Q: The target is the protein component of ribonuclease P from Salibacterium, part of the enzyme that trims precursor tRNA.

Its sequence is MKKAYRIKKNHEFSRIFEKGRSSANRQFVIYVMDNSRNDYYRTGLTVSRKMGNAVTRNRIKRLLREVLRDIDSQIEVGRDYIIIARKPVADMDYAQIKKSLKHVMNVAGVLRKRDNHK

The starting design, a 68-residue minibinder, is MSPEYRQMLREIRNAISLAIDFGRAESVREFERLEREFLRAGKDVAEAERIFRRFRRERPRFGMGLRQ

Computed backbone of the complex, before any changes:
């Protein structure tokens, strides 16, 4: 079972912002940087203070972590991701966030096909 | 336009959208200028790539501002 690790250090974020490709929808911008030395993926989450108060921001981060856990098996490994929540996310529930996050990850080409056989 | 050109333009526009969302007026102005230069370069692939590399050098500073 693969696990997502969290990106926390500023220099790691800076590198991903420099070298990563960005993809977007109305709710998210995602940066994706190749990190093929790892057999796992890492994620950094960004939610602006301008999106809402601390309760709202913490709720959104919690929902994003839950969605990432839910879809973990579908996420391409050997990559670093920065996920930036845009203003509309503040008003979304779990199902809406999951649908949109999967959509932008599909746009970025980082969702694996689900196979029950290989 | 090539798939590579379109991807570069999307990345510049993604940065503009984020700068607007996050209220970063200086970044909006700078990235909109880069977008106009990029579009004017059009068929001049070398010039378009040069402008995109300049955009990429600016993007880490803007991106770190989003973490606030």
């Amino acid at each position: 079972m693969k696990k997502a690790y969290r990106i926390k250090k500023n220099h790691e974020f800076s590198r991903i912002f420099e070298k990563g490709r960005s993809s977007a929808n109305r709710q998210f911008v995602i940066y994706v940087m190749d990190n093929s030395r790892n057999d796992y993926y890492r994620t950094g989450l960004t939610v602006s203070r301008k999106m809402g108060n601390a309760v709202t921001r913490n709720r959104i981060k919690r929902l994003l972590r839950e969605v990432l856990r839910d879809i973990d098996s579908q996420i391409e490994v050997g990559r670093d991701y920065i996920i930036i929540a845009r203003k509309p996310v503040a008003d979304m529930d779990y199902a809406q966030i999951k649908k949109s996050l999967k959509h932008v990850m599909n746009v970025a080409g980082v969702l694996r096909k689900r196979d029950n056989h290989k | 336009m090539s798939p590579e050109y379109r991807q570069m333009l999307r990345e510049i526009r993604n940065a503009i959208s984020l700068a607007i969302d996050f209220g970063r007026a200086e970044s909006v102005r700078e990235f909109e200028r880069l977008e106009r230069e990029f579009l004017r370069a059009g068929k001049d692939v070398a010039e378009a790539e040069r402008i995109f590399r300049r955009f990429r050098r600016e993007r880490p500073r803007f991106g770190m501002g989003l973490r606030q």

What is the site like?

A: The target presents a helix bearing Phe13, Phe17 and Glu18, strands bearing Arg21, Ser22, Val29, Tyr31 and Ile84, and basic residues including Lys50, Arg86 and Lys87. The binder meets them with its first and third helices. All structures and effects here are computed, with none measured by experiment. Each round is compared with the reference, the best design so far.

Q: Round one puts glutamine in place of Glu11 and aspartate in place of Asn14, in the binder's first helix. Glu11 rests against target Arg21, and Asn14 hydrogen-bonds to target Ser22. Does predicted affinity go up or down?

A: Far down. No reliable bound structure emerges, and this round alone cannot say which substitution is responsible.

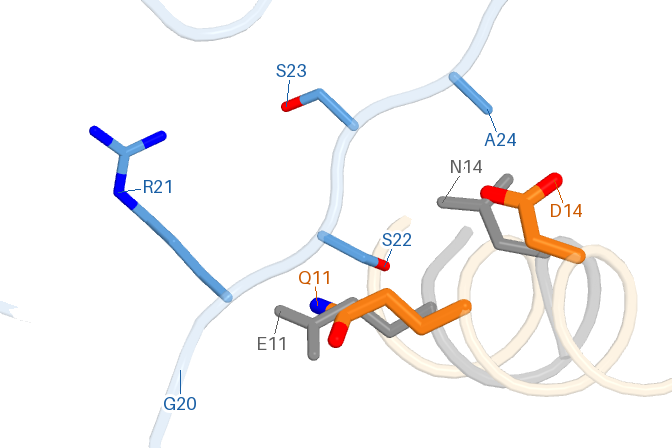
Glutamine at 11 and aspartate at 14 near target Arg21 and Ser22, with old side chains gray, new ones orange and target residues blue. Each close-up shows one of several predicted models, with close polar atoms joined by dashes; some don't hold up in repeat predictions, and the text doesn't count them.

Q: The binder's Gln7 lies against target Arg21 and hydrogen-bonds to the Ser22 backbone. Tell me what glutamate in its place does to predicted affinity.

A: Lowers it. Glu7 forms a salt bridge with Arg21 but loses the backbone bond, apparently a poor trade.

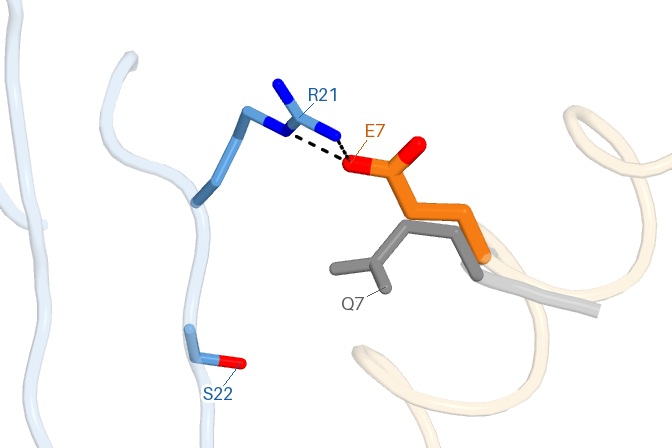
Glutamate in place of Gln7, beside target Arg21 and Ser22.

Q: Rate arginine in place of that same Gln7: is it predicted to help, hurt or be neutral?

A: It hurts. Arg7 still touches target Arg21, but brings like charges together and also loses the backbone bond. Both may contribute.

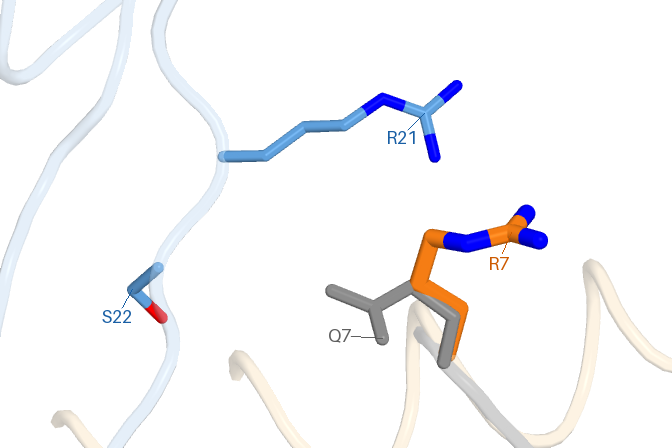
Arginine in place of Gln7, beside target Arg21 and Ser22.

Q: Take isoleucine in place of Glu11, the neighbor of target Arg21, with lysine in place of Arg67. That third-helix arginine touches target Phe13 and hydrogen-bonds to Asn10 and the Lys8 backbone. Is the variant worth pursuing?

A: No, predicted binding is far worse, with no dependable pose. Losing the acid near Arg21 or arginine's branched bonding tip could each matter.

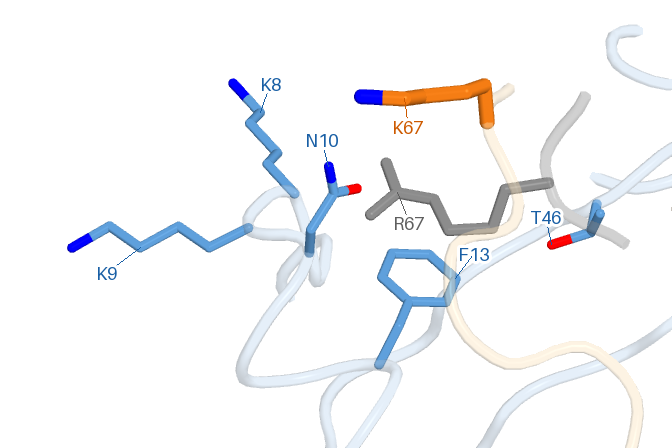
Lysine in place of Arg67, near target Lys8, Asn10 and Phe13.

Q: Next are glycine in place of Asn14, which bonds to target Ser22, and glutamine in place of Phe22. This first-helix residue contacts target Ser48 and Ile84, and its backbone bonds to Lys50. Which way does affinity move?

A: Sharply down, in the prediction, and the complex is too uncertain to interpret. Glycine may loosen the helix, but its effect is not isolated.

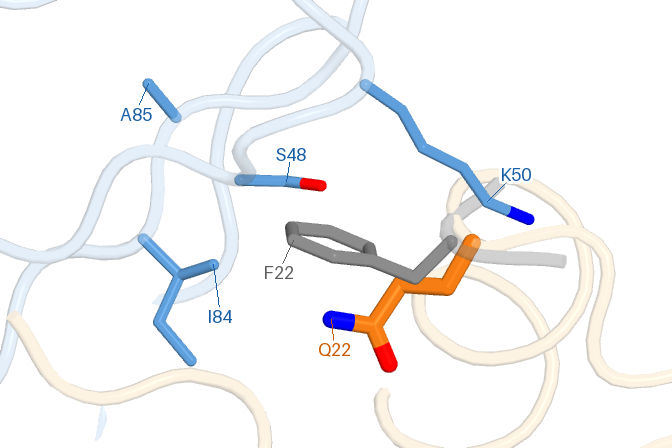
Glutamine in place of Phe22, near target Ser48, Lys50 and Ile84.

Q: What does aspartate in place of Asn14 do alone, at that contact with target Ser22?

A: It raises predicted affinity and becomes the reference. Asp14 sits against target Ala24, while the binder's Phe22 leaves Ile84 for Lys50, Arg86 and Lys87. Negative charge plausibly suits this basic target. The result also implicates Gln11 in round one, alone or through the pairing.

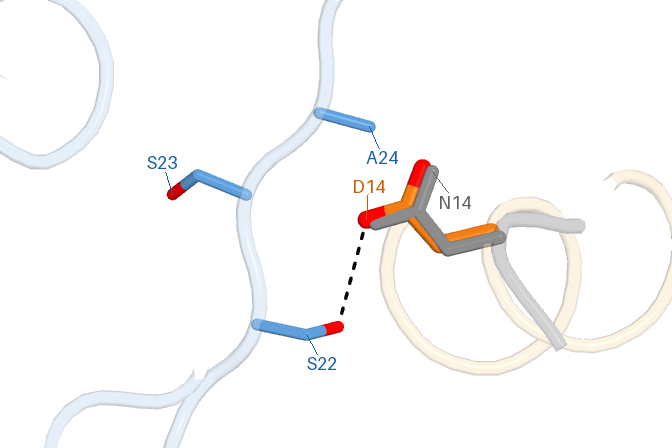
Aspartate in place of Asn14, beside target Ser22, Ser23 and Ala24.

Q: Rate phenylalanine in place of Arg59 with tyrosine in place of Pro60, both in the third helix. Arg59 bonds to the target backbone at Phe17, Glu18 and Gly20 and leans on Tyr31. Pro60 touches target Ser14, Phe17 and Glu18.

A: The pair hurts predicted binding badly, leaving no credible pose. Phenylalanine cannot make arginine's hydrogen bonds, and tyrosine may crowd the target helix.

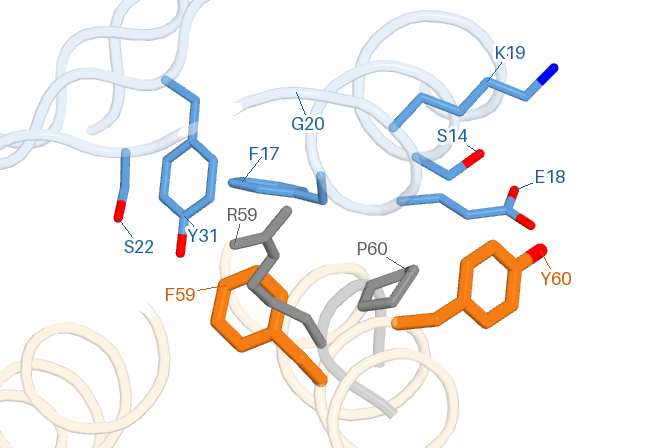
Phenylalanine at 59 and tyrosine at 60, near target Phe17, Glu18 and Tyr31.

Q: Is aspartate in place of Gln7, with leucine in place of Gly63, worth pursuing? Gln7 contacts target Arg21 and Ser22, while Gly63, in the third helix, only grazes target Phe17.

A: Yes, it is predicted to bind better, and both substitutions join the reference. Asp7 has no stable partner, whereas Leu63 nestles against target Phe17 and Tyr31. Covering those rings is the likelier benefit, though neither change appears alone.

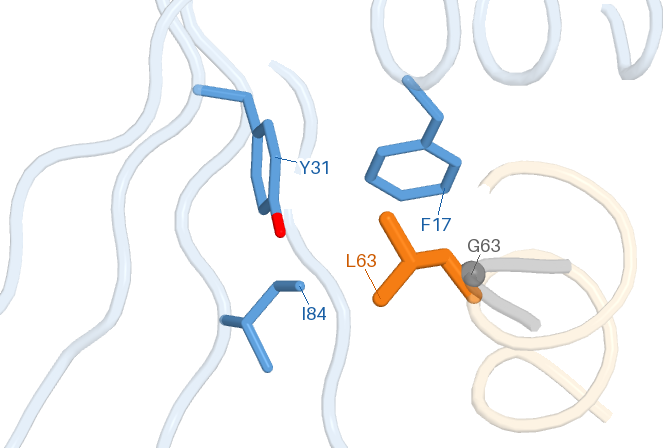
Leucine in place of Gly63, near target Phe17, Tyr31 and Ile84.

Q: I'd welcome your opinion on lysine in place of Arg59, with its backbone bonds, and histidine in place of Met64. That third-helix methionine covers target Asn10, Phe13, Ser14 and Phe17. Up or down?

A: Predicted affinity falls a long way. Lys59 keeps only the bond to target Phe17, His64 makes no lasting contact, and the binder's Arg56 loses its bonds to the Lys19 and Gly20 backbone. Either substitution could be costly.

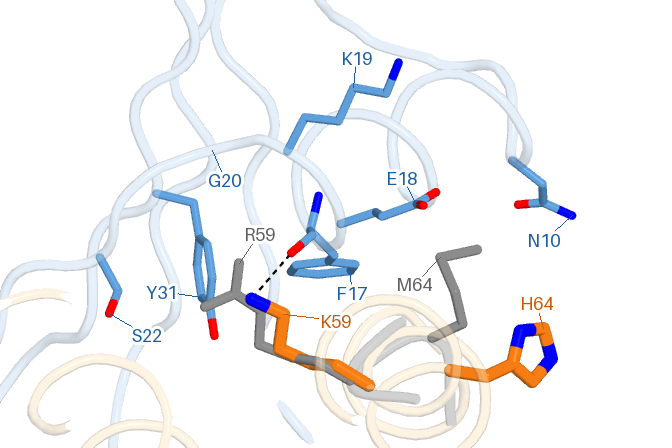
Lysine at 59 and histidine at 64, near target Asn10, Phe17 and Gly20.

Q: The third helix's Leu66 just brushes target Thr46, Ser48 and Arg49. What does asparagine in its place do?

A: It lowers predicted affinity. Asn66 has no steady partner, and despite some new packing elsewhere, the binder's Arg59, Arg67 and Gln68 each lose a contact. Leucine may help position this end of the helix.

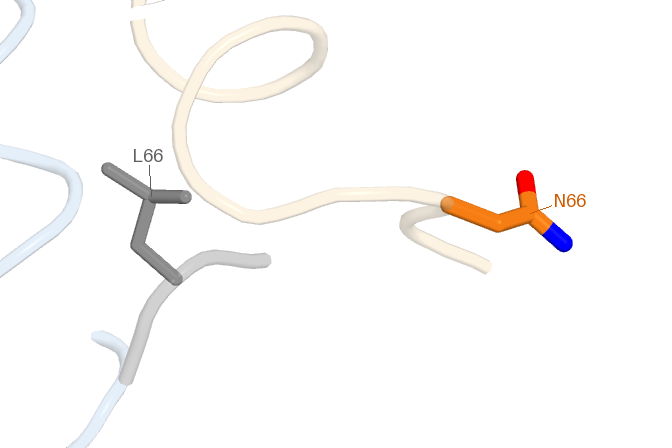
Asparagine in place of Leu66, with the old binder laid onto the new pose and no target residue close enough to draw.

Q: Rate aspartate in place of Pro60, which rests on target Phe17 and Glu18.

A: It hurts greatly in the prediction, which finds no convincing pose. An acid probably sits poorly beside an aromatic ring and another acid.

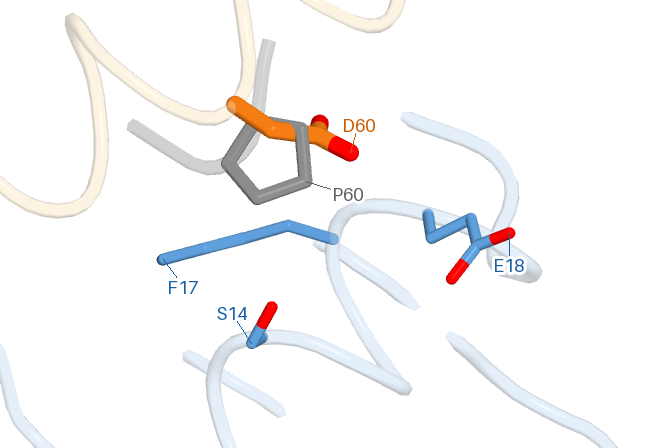
Aspartate in place of Pro60, near target Ser14, Phe17 and Glu18.

Q: Consider phenylalanine in place of the backbone-bonding Arg59, with leucine in place of Gln68, a tail residue whose backbone bonds to target Arg49. Worth pursuing?

A: No, expected binding is much weaker. Leu68 keeps that bond, but Phe59 loses arginine's bonds and scarcely reaches target Tyr31. The binder's first helix also loses contacts with Arg21, Ser22 and Ile84.

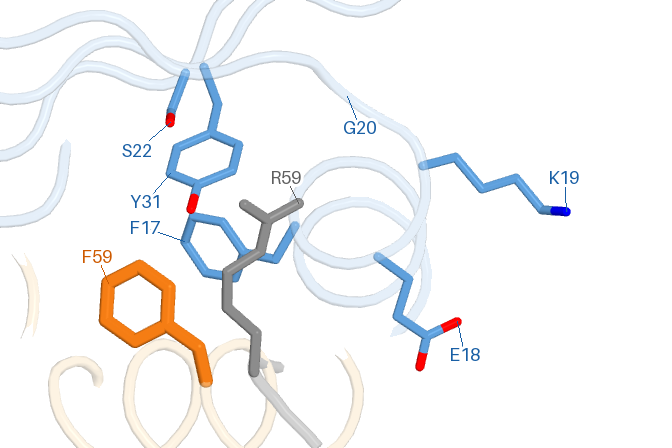
Phenylalanine in place of Arg59, near target Phe17, Glu18, Gly20 and Tyr31.

Q: Now take tryptophan in place of Leu18 and methionine in place of Arg57. Leu18, in the first helix, sits on target Val29 and Ile84; Arg57, in the third, skims target Glu18. Does affinity rise or fall?

A: It is predicted to fall steeply. Trp18 keeps only Val29, Met57 has no steady contact, and the binder's bonds to Ser22 and Arg86 from Asp14 and Ser17 vanish. The large ring may displace the first helix, though Met57 could contribute.

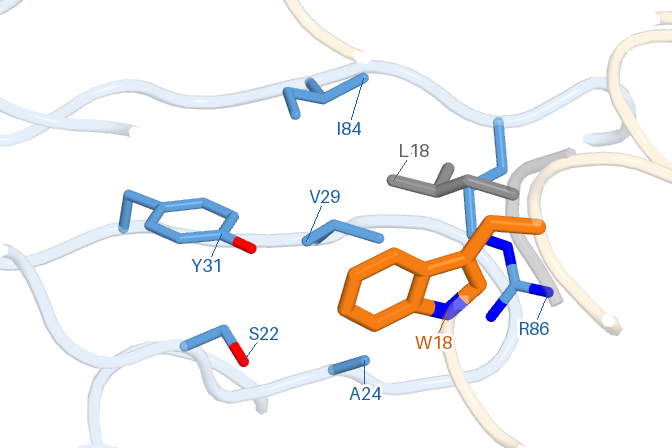
Tryptophan in place of Leu18, near target Val29, Ile84 and Arg86.

Q: Tell me the effect of valine in place of Asp14 and tryptophan in place of Asp21. Asp14 now hydrogen-bonds to target Ser22. Asp21, also in the first helix, forms a salt bridge with target Arg86, and its backbone bonds to Lys87.

A: They greatly lower computed affinity. Val14 touches target Ala24 and Val29, and Trp21 touches Arg86, Lys87 and Pro88. That packing apparently cannot make up for the lost charges and polar bonds.

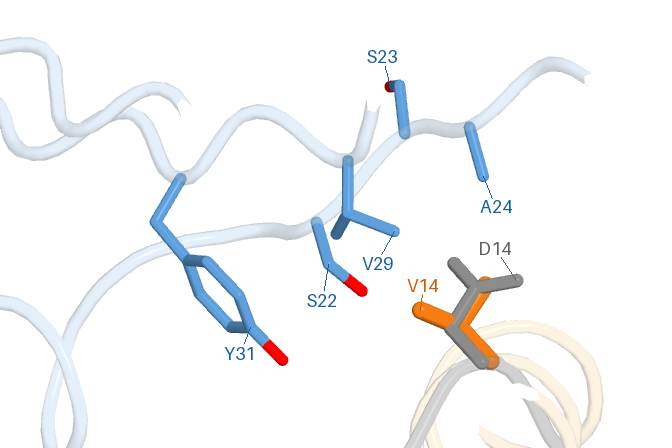
Valine in place of Asp14, near target Ser22, Ala24 and Val29.

Q: Rate lysine in place of Arg57, which hardly meets target Glu18.

A: Neutral for predicted binding, so the reference stays. Lys57 forms a salt bridge with Glu18, but a pairing at the interface's edge may be worth little in water.

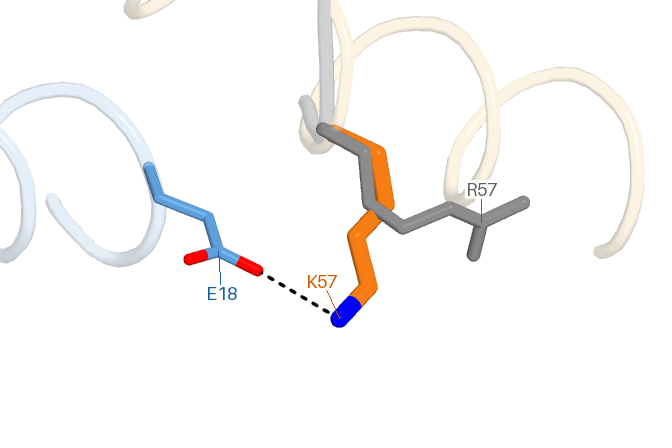
Lysine in place of Arg57, beside target Glu18.

Q: What about tyrosine in place of Phe22, with asparagine in place of Arg59? Phe22 now lies against target Ser48, Lys50, Met51 and Lys87, and Arg59 holds the backbone at Phe17, Glu18 and Gly20.

A: The variant is predicted to bind far worse. Tyr22 keeps Ser48 and bonds to the target's Ala85 backbone. Asn59 bonds to Tyr31 but seems too short to reach arginine's backbone partners. The two effects are not separated.

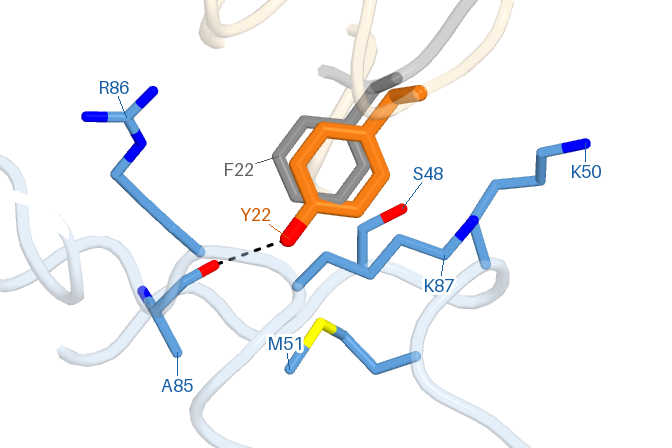
Tyrosine in place of Phe22, near target Ser48, Lys50 and Ala85.

Q: Which way does phenylalanine in place of Arg59 push affinity by itself, given those same contacts?

A: Far down, as modelled. The backbone bonds disappear, the ring makes only glancing contact with target Tyr31, and the first helix loses the same contacts as with the Leu68 pairing. This substitution suffices for a large loss, suggesting Arg59 seats the whole binder.

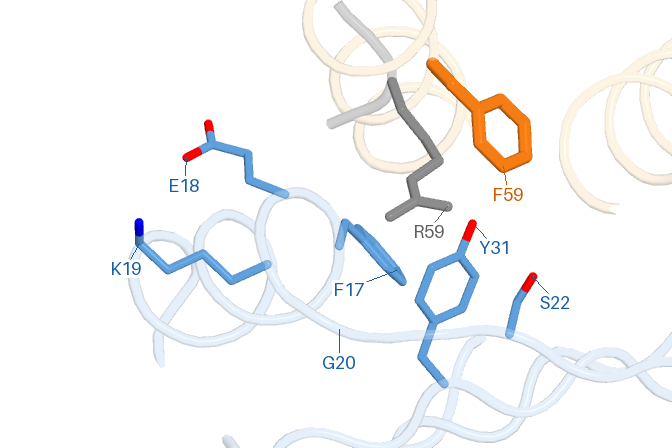
Phenylalanine alone in place of Arg59, near target Phe17, Glu18, Gly20 and Tyr31.

Q: What does glutamate do in place of Phe22, against target Ser48, Lys50, Met51 and Lys87?

A: It leaves predicted affinity about unchanged, and the reference stands. Glu22 trades the packing for a hydrogen bond to Ser48. The basic surroundings may compensate for the missing ring.

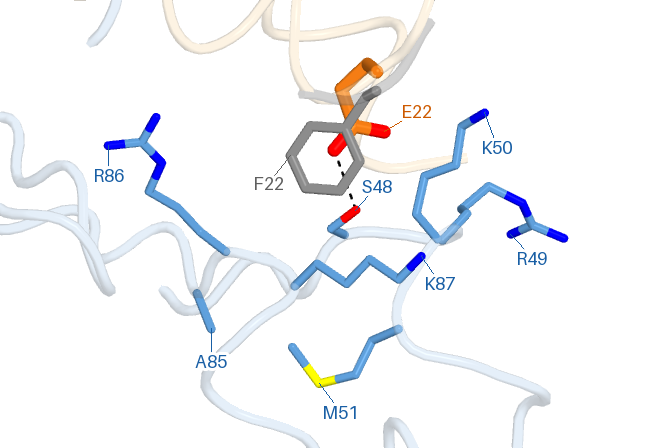
Glutamate in place of Phe22, near target Ser48, Lys50 and Lys87.

Q: Rate tyrosine in place of that Phe22, with phenylalanine in place of Leu18, which covers target Val29 and Ile84.

A: They hurt predicted binding severely. Phe18 keeps both partners and adds Arg86, while Tyr22 contacts Ser48 and Lys50. However, the binder's Asp14, Ser17 and Arg59 each lose a hydrogen bond. Extra bulk may shift the pose, though neither substitution is isolated.

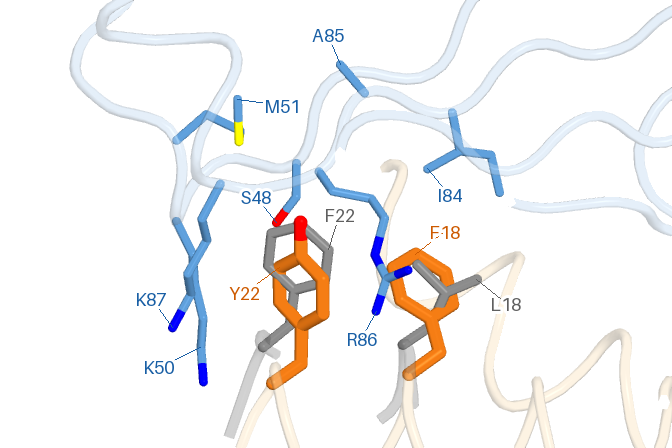
Phenylalanine at 18 and tyrosine at 22, near target Ser48, Ile84 and Arg86.

Q: Which design is best overall?

A: The one with aspartate in place of both Gln7 and Asn14, and leucine in place of Gly63. It is predicted to bind far better than the start, with a confidently modelled interface.

Its sequence is MSPEYRDMLREIRDAISLAIDFGRAESVREFERLEREFLRAGKDVAEAERIFRRFRRERPRFLMGLRQ

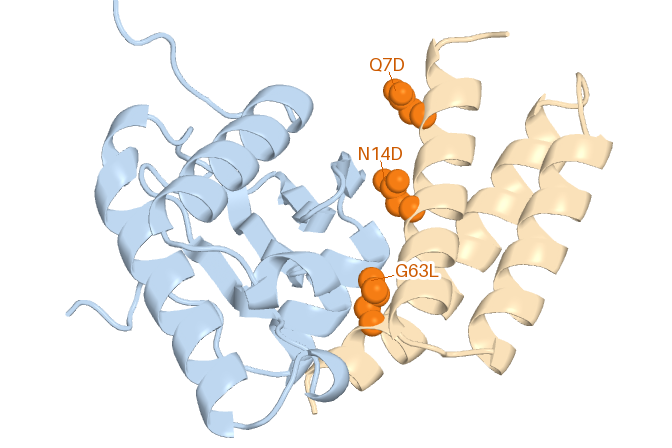
The final complex, with the target pale blue, the binder pale orange and the side chains that differ from the start as orange spheres.

Q: What does this target want from a binder?

A: The predictions favor arginine at binder position 59, bonding to the target backbone at Phe17, Glu18 and Gly20. Around it they favor nonpolar Pro60, Leu63 and Met64 over target Phe17, with Leu66 nearby. On the binder's first helix, they favor leucine at 18 against target Val29 and Ile84, and acids at 11, 14 and 21, facing Arg21, Ser22 and Arg86. Evidence for positions 11, 18, 21, 63 and 64 comes only from paired substitutions.

Binder position 22 tolerates glutamate and 57 tolerates lysine, but a new salt bridge is no guarantee of a predicted gain. The predictions argue against replacing Arg59, putting an acid at 60, asparagine at 66, or glutamate or arginine at 7, and, less certainly, against bulky rings at 18 and 21.